The target is a bacterial glutaredoxin: MASVIIYTTNSCPYCKAAKNLLHSKGIPYQEINVEEDQTKRKWLTQVTGQRTVPQIFINDKSIGGFQELSELDQEGKLDGMLV

The starting binder was this nanobody, numbered sequentially along its chain: QVQLVESGGGLVQPGGRLRLSCAASGFTSSILAMQWYRQSPGTERELVAAIYSRTGKTDYGDSVKGRFTISRDNAKTTVYLEMNSLKPEDTATYYCSAGTIREPYWGRGTQVTVSS

Structure prediction before any mutation:
């Protein structure tokens, strides 16, 4: 079973856009809000090199943020990653 | 069995160069980043260099920028640290680390000593 995890903060427009995209495609996901979790934010930066949210993981692989998720969807590759 | 095995350490004169290698094996989770840390006795481990699996982007500690280069092989299972213009303050145990979605994994370390 595929897993989708999205790390977010409050008042994050790109986080909202990413969740809307996942919802529109019927893709279940786990959201982890890191607004008040400095340790988790540091860990995310250390393992991805990305300081910003959203940070999206599919099957334990980093996908990047909303732009990268949107590109995968536009290229028709997203559904294949979820099987 | 998850393993990270460092090699390439040794004794070198100031201004010299070394190449460290770290071979990763036995991982069942995706490796998100490979990193080099170093530690001298009585200090905390400090980040030396990182390379990120998704982008290939690299980051360096301020004290080694321009002198050290991290890279990886095509199979993405071995990471290297090219160390140039070595200084006595680079003397430390160098540790390879692999970041996953869970906890980081660490190698046993390899000693680098820069001395006349």
């Amino acid at each position: 079973m595929a897993s989708v995890i999205i790390y977010t903060t409050n008042s994050c427009p790109y986080c909202k856009a990413a969740k809307n995209l996942l919802h529109s495609k019927g893709i279940p996901y786990q959201e982890i809000n890191v607004e008040e979790d400095q340790t988790k934010r540091k860990w995310l930066t250390q393992v991805t090199g990305q300081r910003t949210v959203p940070q999206i993981f599919i099957n334990d692989k980093s996908i990047g943020g909303f732009q990268e998720l949107s590109e995968l969807d536009q290229e028709g590759k997203l559904d294949g990653m979820l099987v | 069995q998850v393993q990270l095995v460092e090699s390439g350490g040794g004794l070198v004169q100031p201004g010299g160069r070394l190449r460290l290698s770290c071979a990763a094996s036995g991982f069942t989770s995706s490796i998100l980043a490979m990193q080099w840390y170093r530690q001298s006795p009585g200090t905390e481990r400090e980040l030396v260099a990182a390379i990120y699996s998704r982008t290939g982007k690299t980051d360096y500690g301020d004290s080694v920028k321009g002198r050290f280069t991290i890279s990886r092989d095509n199979a993405k299972t071995t990471v290297y640290l090219e160390m140039n213009s070595l200084k006595p303050e680079d003397t430390a145990t160098y540790y390879c680390s692999a970041g996953t979605i869970r906890e980081p994994y660490w190698g046993r370390g390899t000693q680098v000593t820069v001395s006349s």

All structures and outcomes below are computed predictions, and none has been checked in the lab.

## Step 1: Leu32, Tyr52 and Arg54

The binder's Leu32 was changed to Arg, Tyr52 to Gln and Arg54 to Asp. Leu32, in CDR1, had rested against the target's Val47, Phe57 and Lys61. In CDR2, Tyr52 had covered target residues Val47, Thr48 and Gly49, where a helix ends, and Arg54 had lain along the strand formed by Ser62, Ile63 and Gly64.

The binder bearing these changes was predicted to stick far worse than the starting design, and they were dropped. No reliable pose emerged. Putting a charge beside hydrophobic residues, removing a ring and reversing another charge could each have contributed.

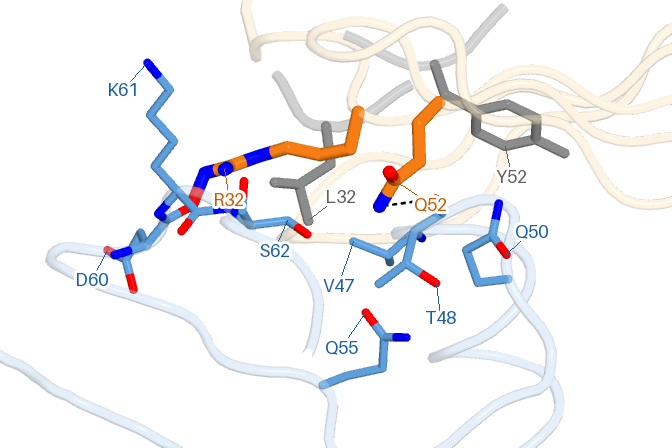
Leu32 to Arg and Tyr52 to Gln, with old side chains in gray, new ones in orange and target residues, including Val47, Thr48 and Lys61, in blue. Each close-up shows one of several predicted models, with close polar atoms joined by dashes; the text goes by what most predictions agree on, which may be fewer bonds.

## Step 2: Arg102

In the binder's CDR3, Arg102, which only grazed the target's Trp43, was changed to Thr.

For this variant, predicted binding stayed about the same, and the working design kept Arg. Thr102 formed a backbone hydrogen bond to Trp43, but such a bond needs no particular side chain and brought no evident benefit.

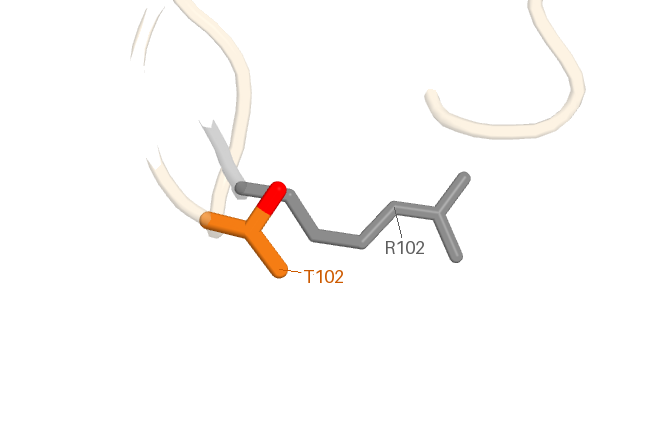
Arg102 to Thr, with no target residue near enough to be drawn.

## Step 3: Ser29, Leu32 and Ala33

This step changed the binder's Ser29 to Arg, Leu32 to Tyr and Ala33 to Val, all in CDR1. Ser29 had brushed the target's Asp60, while Leu32 and Ala33 both leaned on its Val47.

Engineered into the working design, the trio greatly loosened modelled binding and was discarded. The binder had no dependable placement. Enlarging these side chains together may have crowded the loop, though no single change could be blamed.

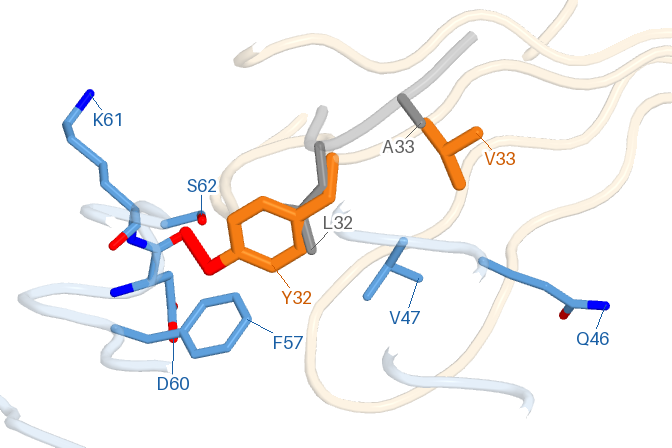
Leu32 to Tyr and Ala33 to Val near the target's Val47, Phe57 and Lys61.

## Step 4: Tyr52

The binder's Tyr52, which lay over the target's Val47, Thr48 and Gly49, was changed to Ser.

As a result, much of the predicted affinity was lost, so Tyr stayed. The variant found no convincing pose. Glycine has no side chain and leaves backbone exposed for a flat ring to rest on. Serine keeps a hydroxyl but was probably much too small to cover that surface.

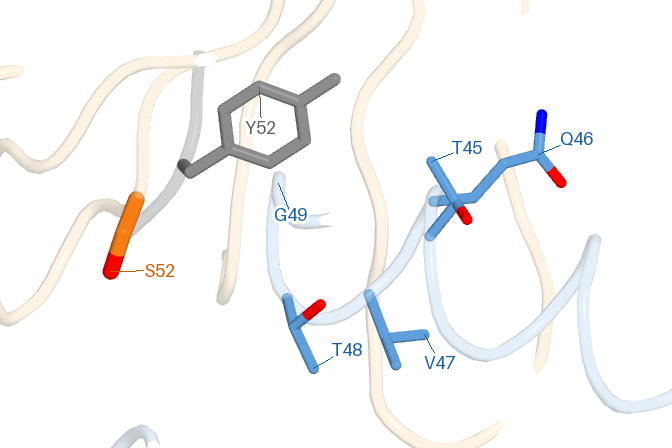
Tyr52 to Ser beside the target's Val47, Thr48 and Gly49.

## Step 5: Leu32, Arg54 and Gly99

The binder's Leu32 was changed to Tyr, Arg54 to His and Gly99 to Val. Leu32 had contacted the target's Val47, Phe57 and Lys61, and Arg54 its Ser62 to Gly64 strand. Gly99, at the start of CDR3, had scarcely reached the target's Val47.

This binder was expected to stick far worse than the working design and was set aside. Its pose was uncertain. Tyr32 had now appeared in two weakened variants, hinting at limited room, but the shorter His54 or the less flexible Val99 could also have been responsible.

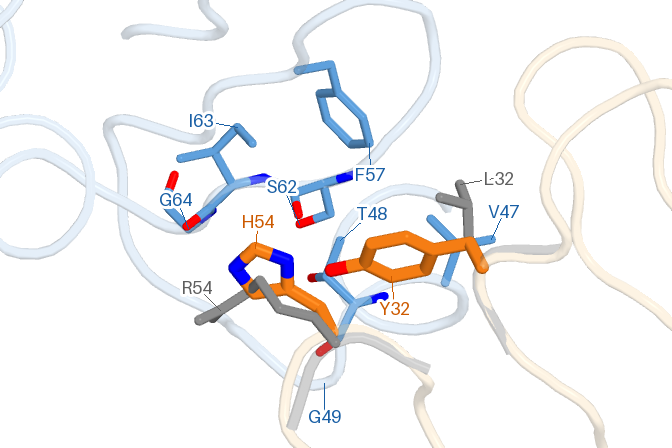
Leu32 to Tyr and Arg54 to His, overlaid on the earlier pose, with target residues including Val47, Phe57 and Ser62 to Gly64.

## Step 6: Ser29, Tyr52 and Ile101

Here the binder's Ser29 became Gly, Tyr52 became Ile and Ile101 became Leu. Ser29 had been at the fringe near the target's Asp60, and Tyr52 on its helix end. Ile101, in CDR3, had nestled against the target's Trp43, Phe57 and Asp60.

Predicted binding deteriorated sharply, and none of the changes was kept. There was no trustworthy pose to inspect. Given step 4, losing the Tyr52 ring was a plausible cause, which left the other two changes unjudged.

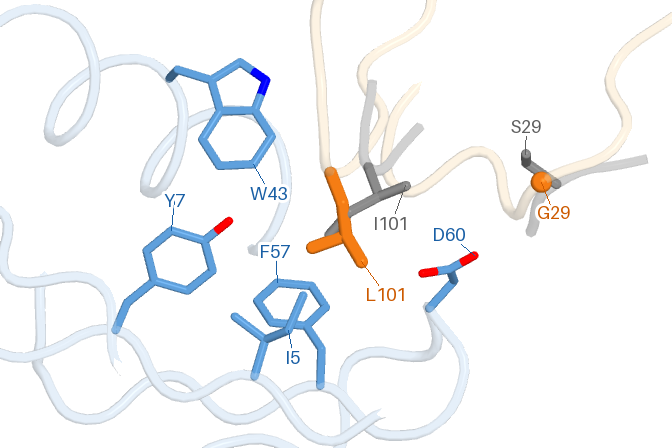
Ile101 to Leu and Ser29 to Gly, with target residues including Trp43, Phe57 and Asp60.

## Step 7: Lys57

The binder's Lys57, a CDR2 residue in slight contact with the target's Gly49, was changed to Arg.

Built into the working design, Arg57 left modelled binding essentially as it was and was not adopted. It settled against Gly49 and hydrogen-bonded to its backbone. A bond at the rim competes with water, which may be why the extra contact counted for so little.

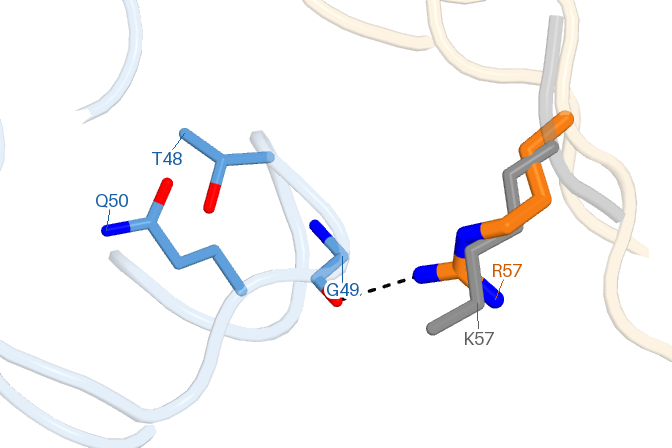
Lys57 to Arg near the target's Thr48, Gly49 and Gln50.

## Step 8: Ala33

The binder's Ala33, which sat against the target's Val47, was changed to Val, this time alone.

As a result, predicted affinity rose, and Val33 joined the working design. It still touched Val47, while the binder's Gln35 lost a hydrogen bond to the backbone of the target's Gln46. The larger hydrophobic side chain probably fitted Val47 more snugly, outweighing that loss. In step 3, the accompanying changes had masked any such benefit.

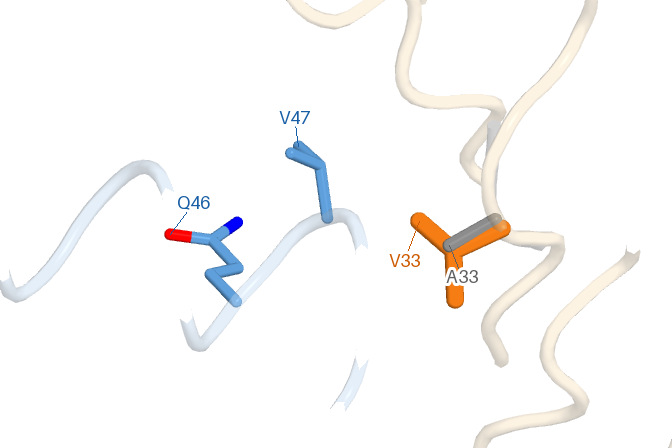
Ala33 to Val beside the target's Gln46 and Val47.

## Step 9: Ser30, Val33 and Gln35

The binder's Ser30 was changed to His, Val33 to Leu and Gln35 to Tyr. Ser30 had rested on the target's Lys61 and Val33 on its Val47, while Gln35 now only skimmed its Gln46.

The binder carrying these changes was predicted to stick far worse than the working design, which stayed as it was. No firm pose was found. Leu33 and Tyr35 may have been too bulky against the target's helix, but their effects could not be separated from that of His30.

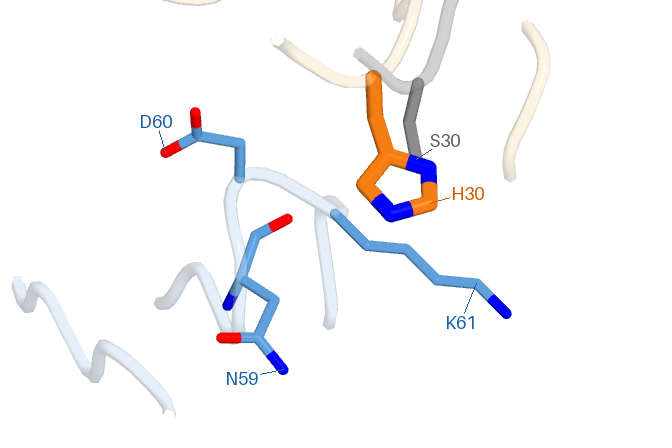
Ser30 to His near the target's Asn59, Asp60 and Lys61.

## Step 10: Arg102

The binder's Arg102 was changed to Tyr. In the working design with Val33, this arginine formed a salt bridge with the target's Asp60.

For the Tyr102 variant, computed binding improved, and the change was carried forward. Tyrosine both hydrogen-bonded to Asp60 and lay against it. Exposed salt bridges are often worth little, and a stiffer ring that supplied packing along with a polar bond may have suited this loop residue better.

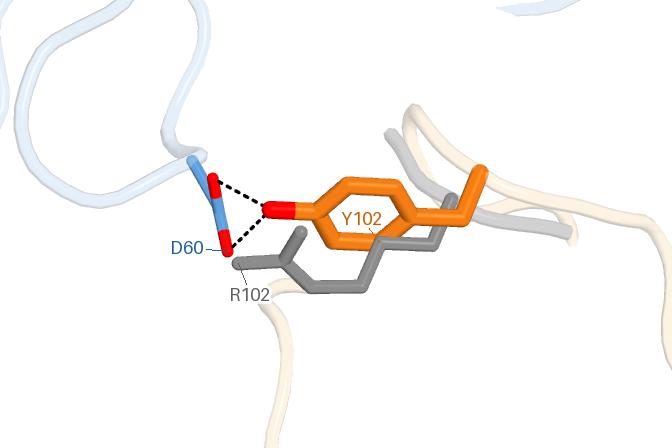
Arg102 to Tyr next to the target's Asp60.

## Step 11: Ser30, Tyr52 and Thr100

This step changed the binder's Ser30 to Asn, Tyr52 to Val and Thr100 to Arg. Ser30 had touched the target's Lys61, Tyr52 had spanned its Val47 to Gly49, and Thr100 had made a backbone hydrogen bond to its Trp43.

Introduced together, they greatly weakened predicted binding and were left behind. The pose was unresolved. Valine probably could not cover what the Tyr52 ring had, although Asn30 or the long, charged Arg100 may have added to the loss.

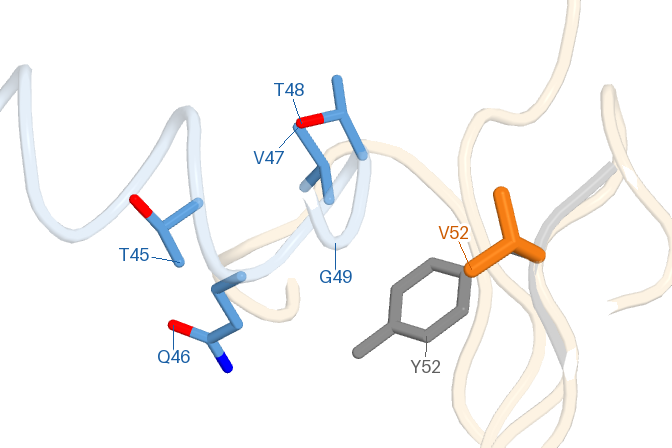
Tyr52 to Val, overlaid on the earlier pose, near the target's Val47, Thr48 and Gly49.

## Step 12: Leu32, Tyr52 and Arg54

The binder's Leu32 was changed to Met, Tyr52 to Leu and Arg54 to Tyr. Leu32 now met the target's Val47, Phe57 and Ser62, while Tyr52 and Arg54 still occupied its helix end and strand.

Modelled affinity fell steeply, so all three were rejected. No credible pose remained. The new side chains could all pack in principle, which suggested that shape mattered here as well as hydrophobicity.

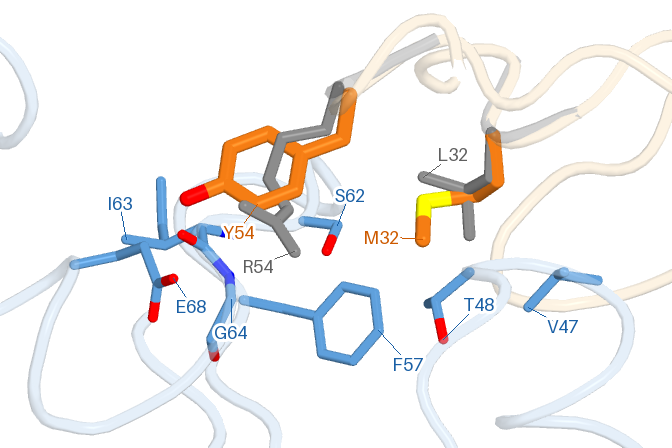
Leu32 to Met and Arg54 to Tyr, overlaid on the earlier pose, with target residues including Val47, Phe57 and Ser62 to Gly64.

## Step 13: Tyr52

The binder's Tyr52, still lying across the target's Val47, Thr48 and Gly49, was changed to Glu.

The Glu52 binder was expected to stick far worse than the working design, and Tyr was retained. It could not be placed reliably. A carboxylate is a poor partner for hydrophobic side chains and backbone carbonyls, but the simplest reading of all the variants here was that each lacked the broad aromatic ring.

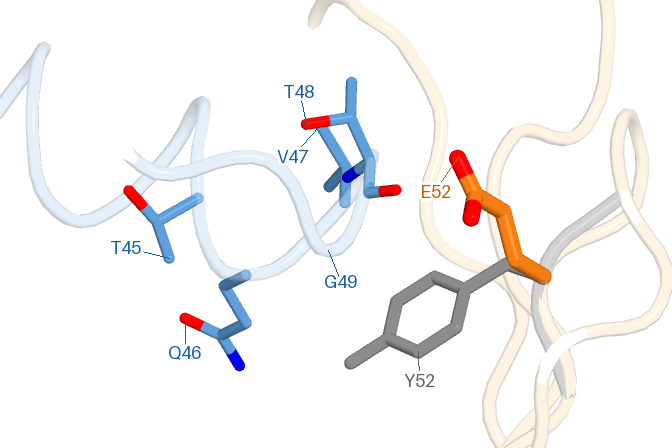
Tyr52 to Glu, overlaid on the earlier pose, beside the target's Thr45 to Gly49.

## Step 14: Arg54

The binder's Arg54, stretched along the target's Ser62, Ile63 and Gly64, was changed to Val.

For this variant, predicted binding declined severely, and Arg stayed. No clear pose emerged. Valine probably lacked the reach to follow the strand, and it also removed a positive charge in the vicinity of the target's Glu68. The Asp, His and Tyr tried in earlier combinations likewise lacked arginine's long, flexible, charged side chain.

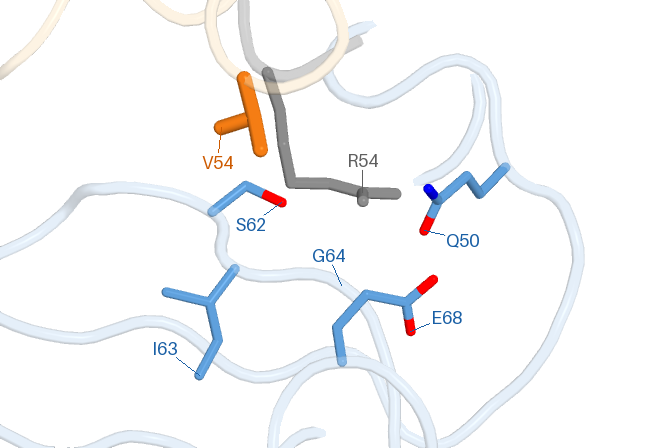
Arg54 to Val near the target's Ser62, Ile63, Gly64 and Glu68.

## Step 15: Ser30, Gln35 and Ile101

The binder's Ser30 was changed to Tyr, Gln35 to Lys and Ile101 to Leu. Ser30 had contacted the target's Lys61, and Gln35 had hardly reached its Gln46. Ile101 now sat against the target's Tyr7, Phe57 and Asp60, with a backbone hydrogen bond to Trp43.

Engineered into the working design, this set greatly tightened predicted binding, and all three changes were kept. Tyr30 spread over the target's Asp60 and Lys61, and Lys35 restored the hydrogen bond to the backbone of Gln46. Leu101 gave up Asp60 but kept the other contacts, and the binder's Leu32 regained Lys61. Wider coverage by the ring and lysine's longer reach were both plausible contributors, though no change could be credited alone.

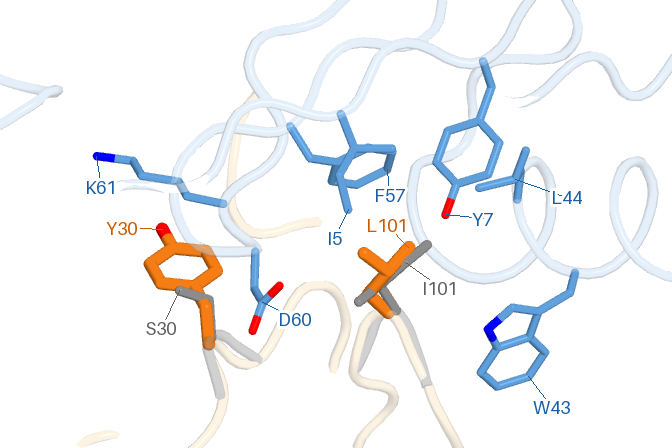
Ile101 to Leu and Ser30 to Tyr, with target residues including Tyr7, Trp43, Phe57, Asp60 and Lys61.

## Step 16: Tyr30

The binder's Tyr30, resting on the target's Asp60 and Lys61, was changed to Gly.

As a result, a great deal of predicted affinity was lost, and Tyr30 was retained. Gly30 only brushed Asp60, and contacts shifted elsewhere. The binder's Leu101 left the target's Tyr7 and traded its backbone bond to Trp43 for packing, while the binder's Pro104 lost touch with Trp43. The binder's Arg54 gained a salt bridge to Glu68, and its Lys57 a bond to the backbone of Gly49, but these did not compensate. The ring probably helped seat the whole binder, although glycine may also have made CDR1 floppier.

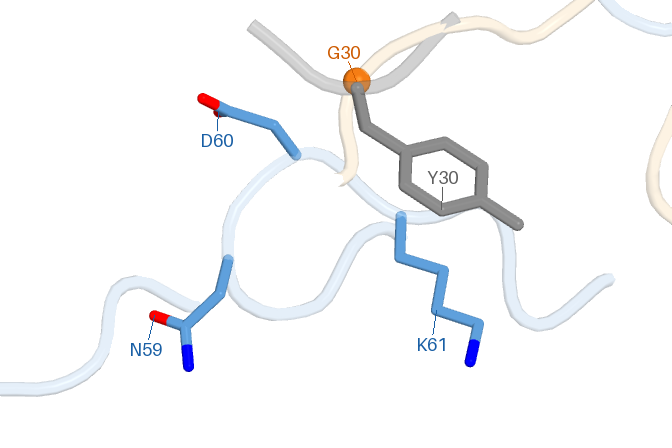
Tyr30 to Gly near the target's Asn59, Asp60 and Lys61.

## The final design

The best design overall came from step 15: QVQLVESGGGLVQPGGRLRLSCAASGFTSYILVMKWYRQSPGTERELVAAIYSRTGKTDYGDSVKGRFTISRDNAKTTVYLEMNSLKPEDTATYYCSAGTLYEPYWGRGTQVTVSS

It differed from the start by Ser30 to Tyr, Ala33 to Val, Gln35 to Lys, Ile101 to Leu and Arg102 to Tyr. It was predicted to bind far better, with a confidently modelled interface.

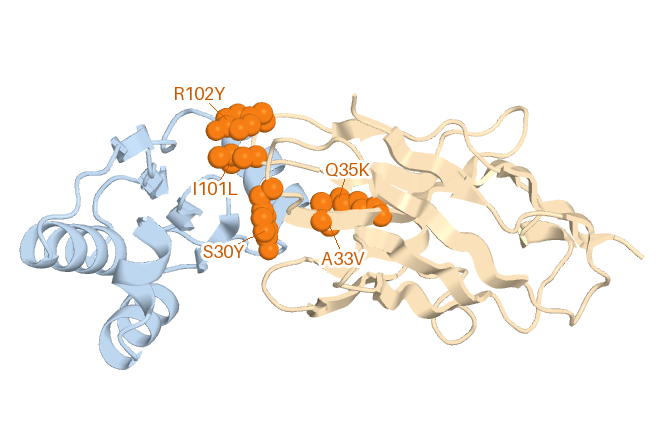
The final complex, with the target in pale blue, the binder in pale orange and side chains that differ from the start as orange spheres.

## What this target wants

The predictions favored close packing across the target's helix end and nearby strands. The clearest preferences, each supported by single changes, were for the binder's Tyr52 ring over the target's Val47 to Gly49, the long Arg54 along Ser62 to Gly64, the modest hydrophobic Val33 against Val47, and Tyr30 and Tyr102 around Asp60.

The favored design also placed the binder's Leu32 against the target's Val47 and Phe57, Leu101 against Tyr7 and Phe57, Pro104 on Trp43, and Lys35 within reach of the Gln46 backbone. These preferences were less certain, since none was tested alone.

The predictions argued against removing the ring at binder position 52, shortening Arg54 or stripping position 30 to glycine. More tentatively, they disfavored bulkier or charged replacements for Leu32. An extra polar contact at the rim was not enough by itself to improve predicted binding, so well-fitted packing looked like the better priority.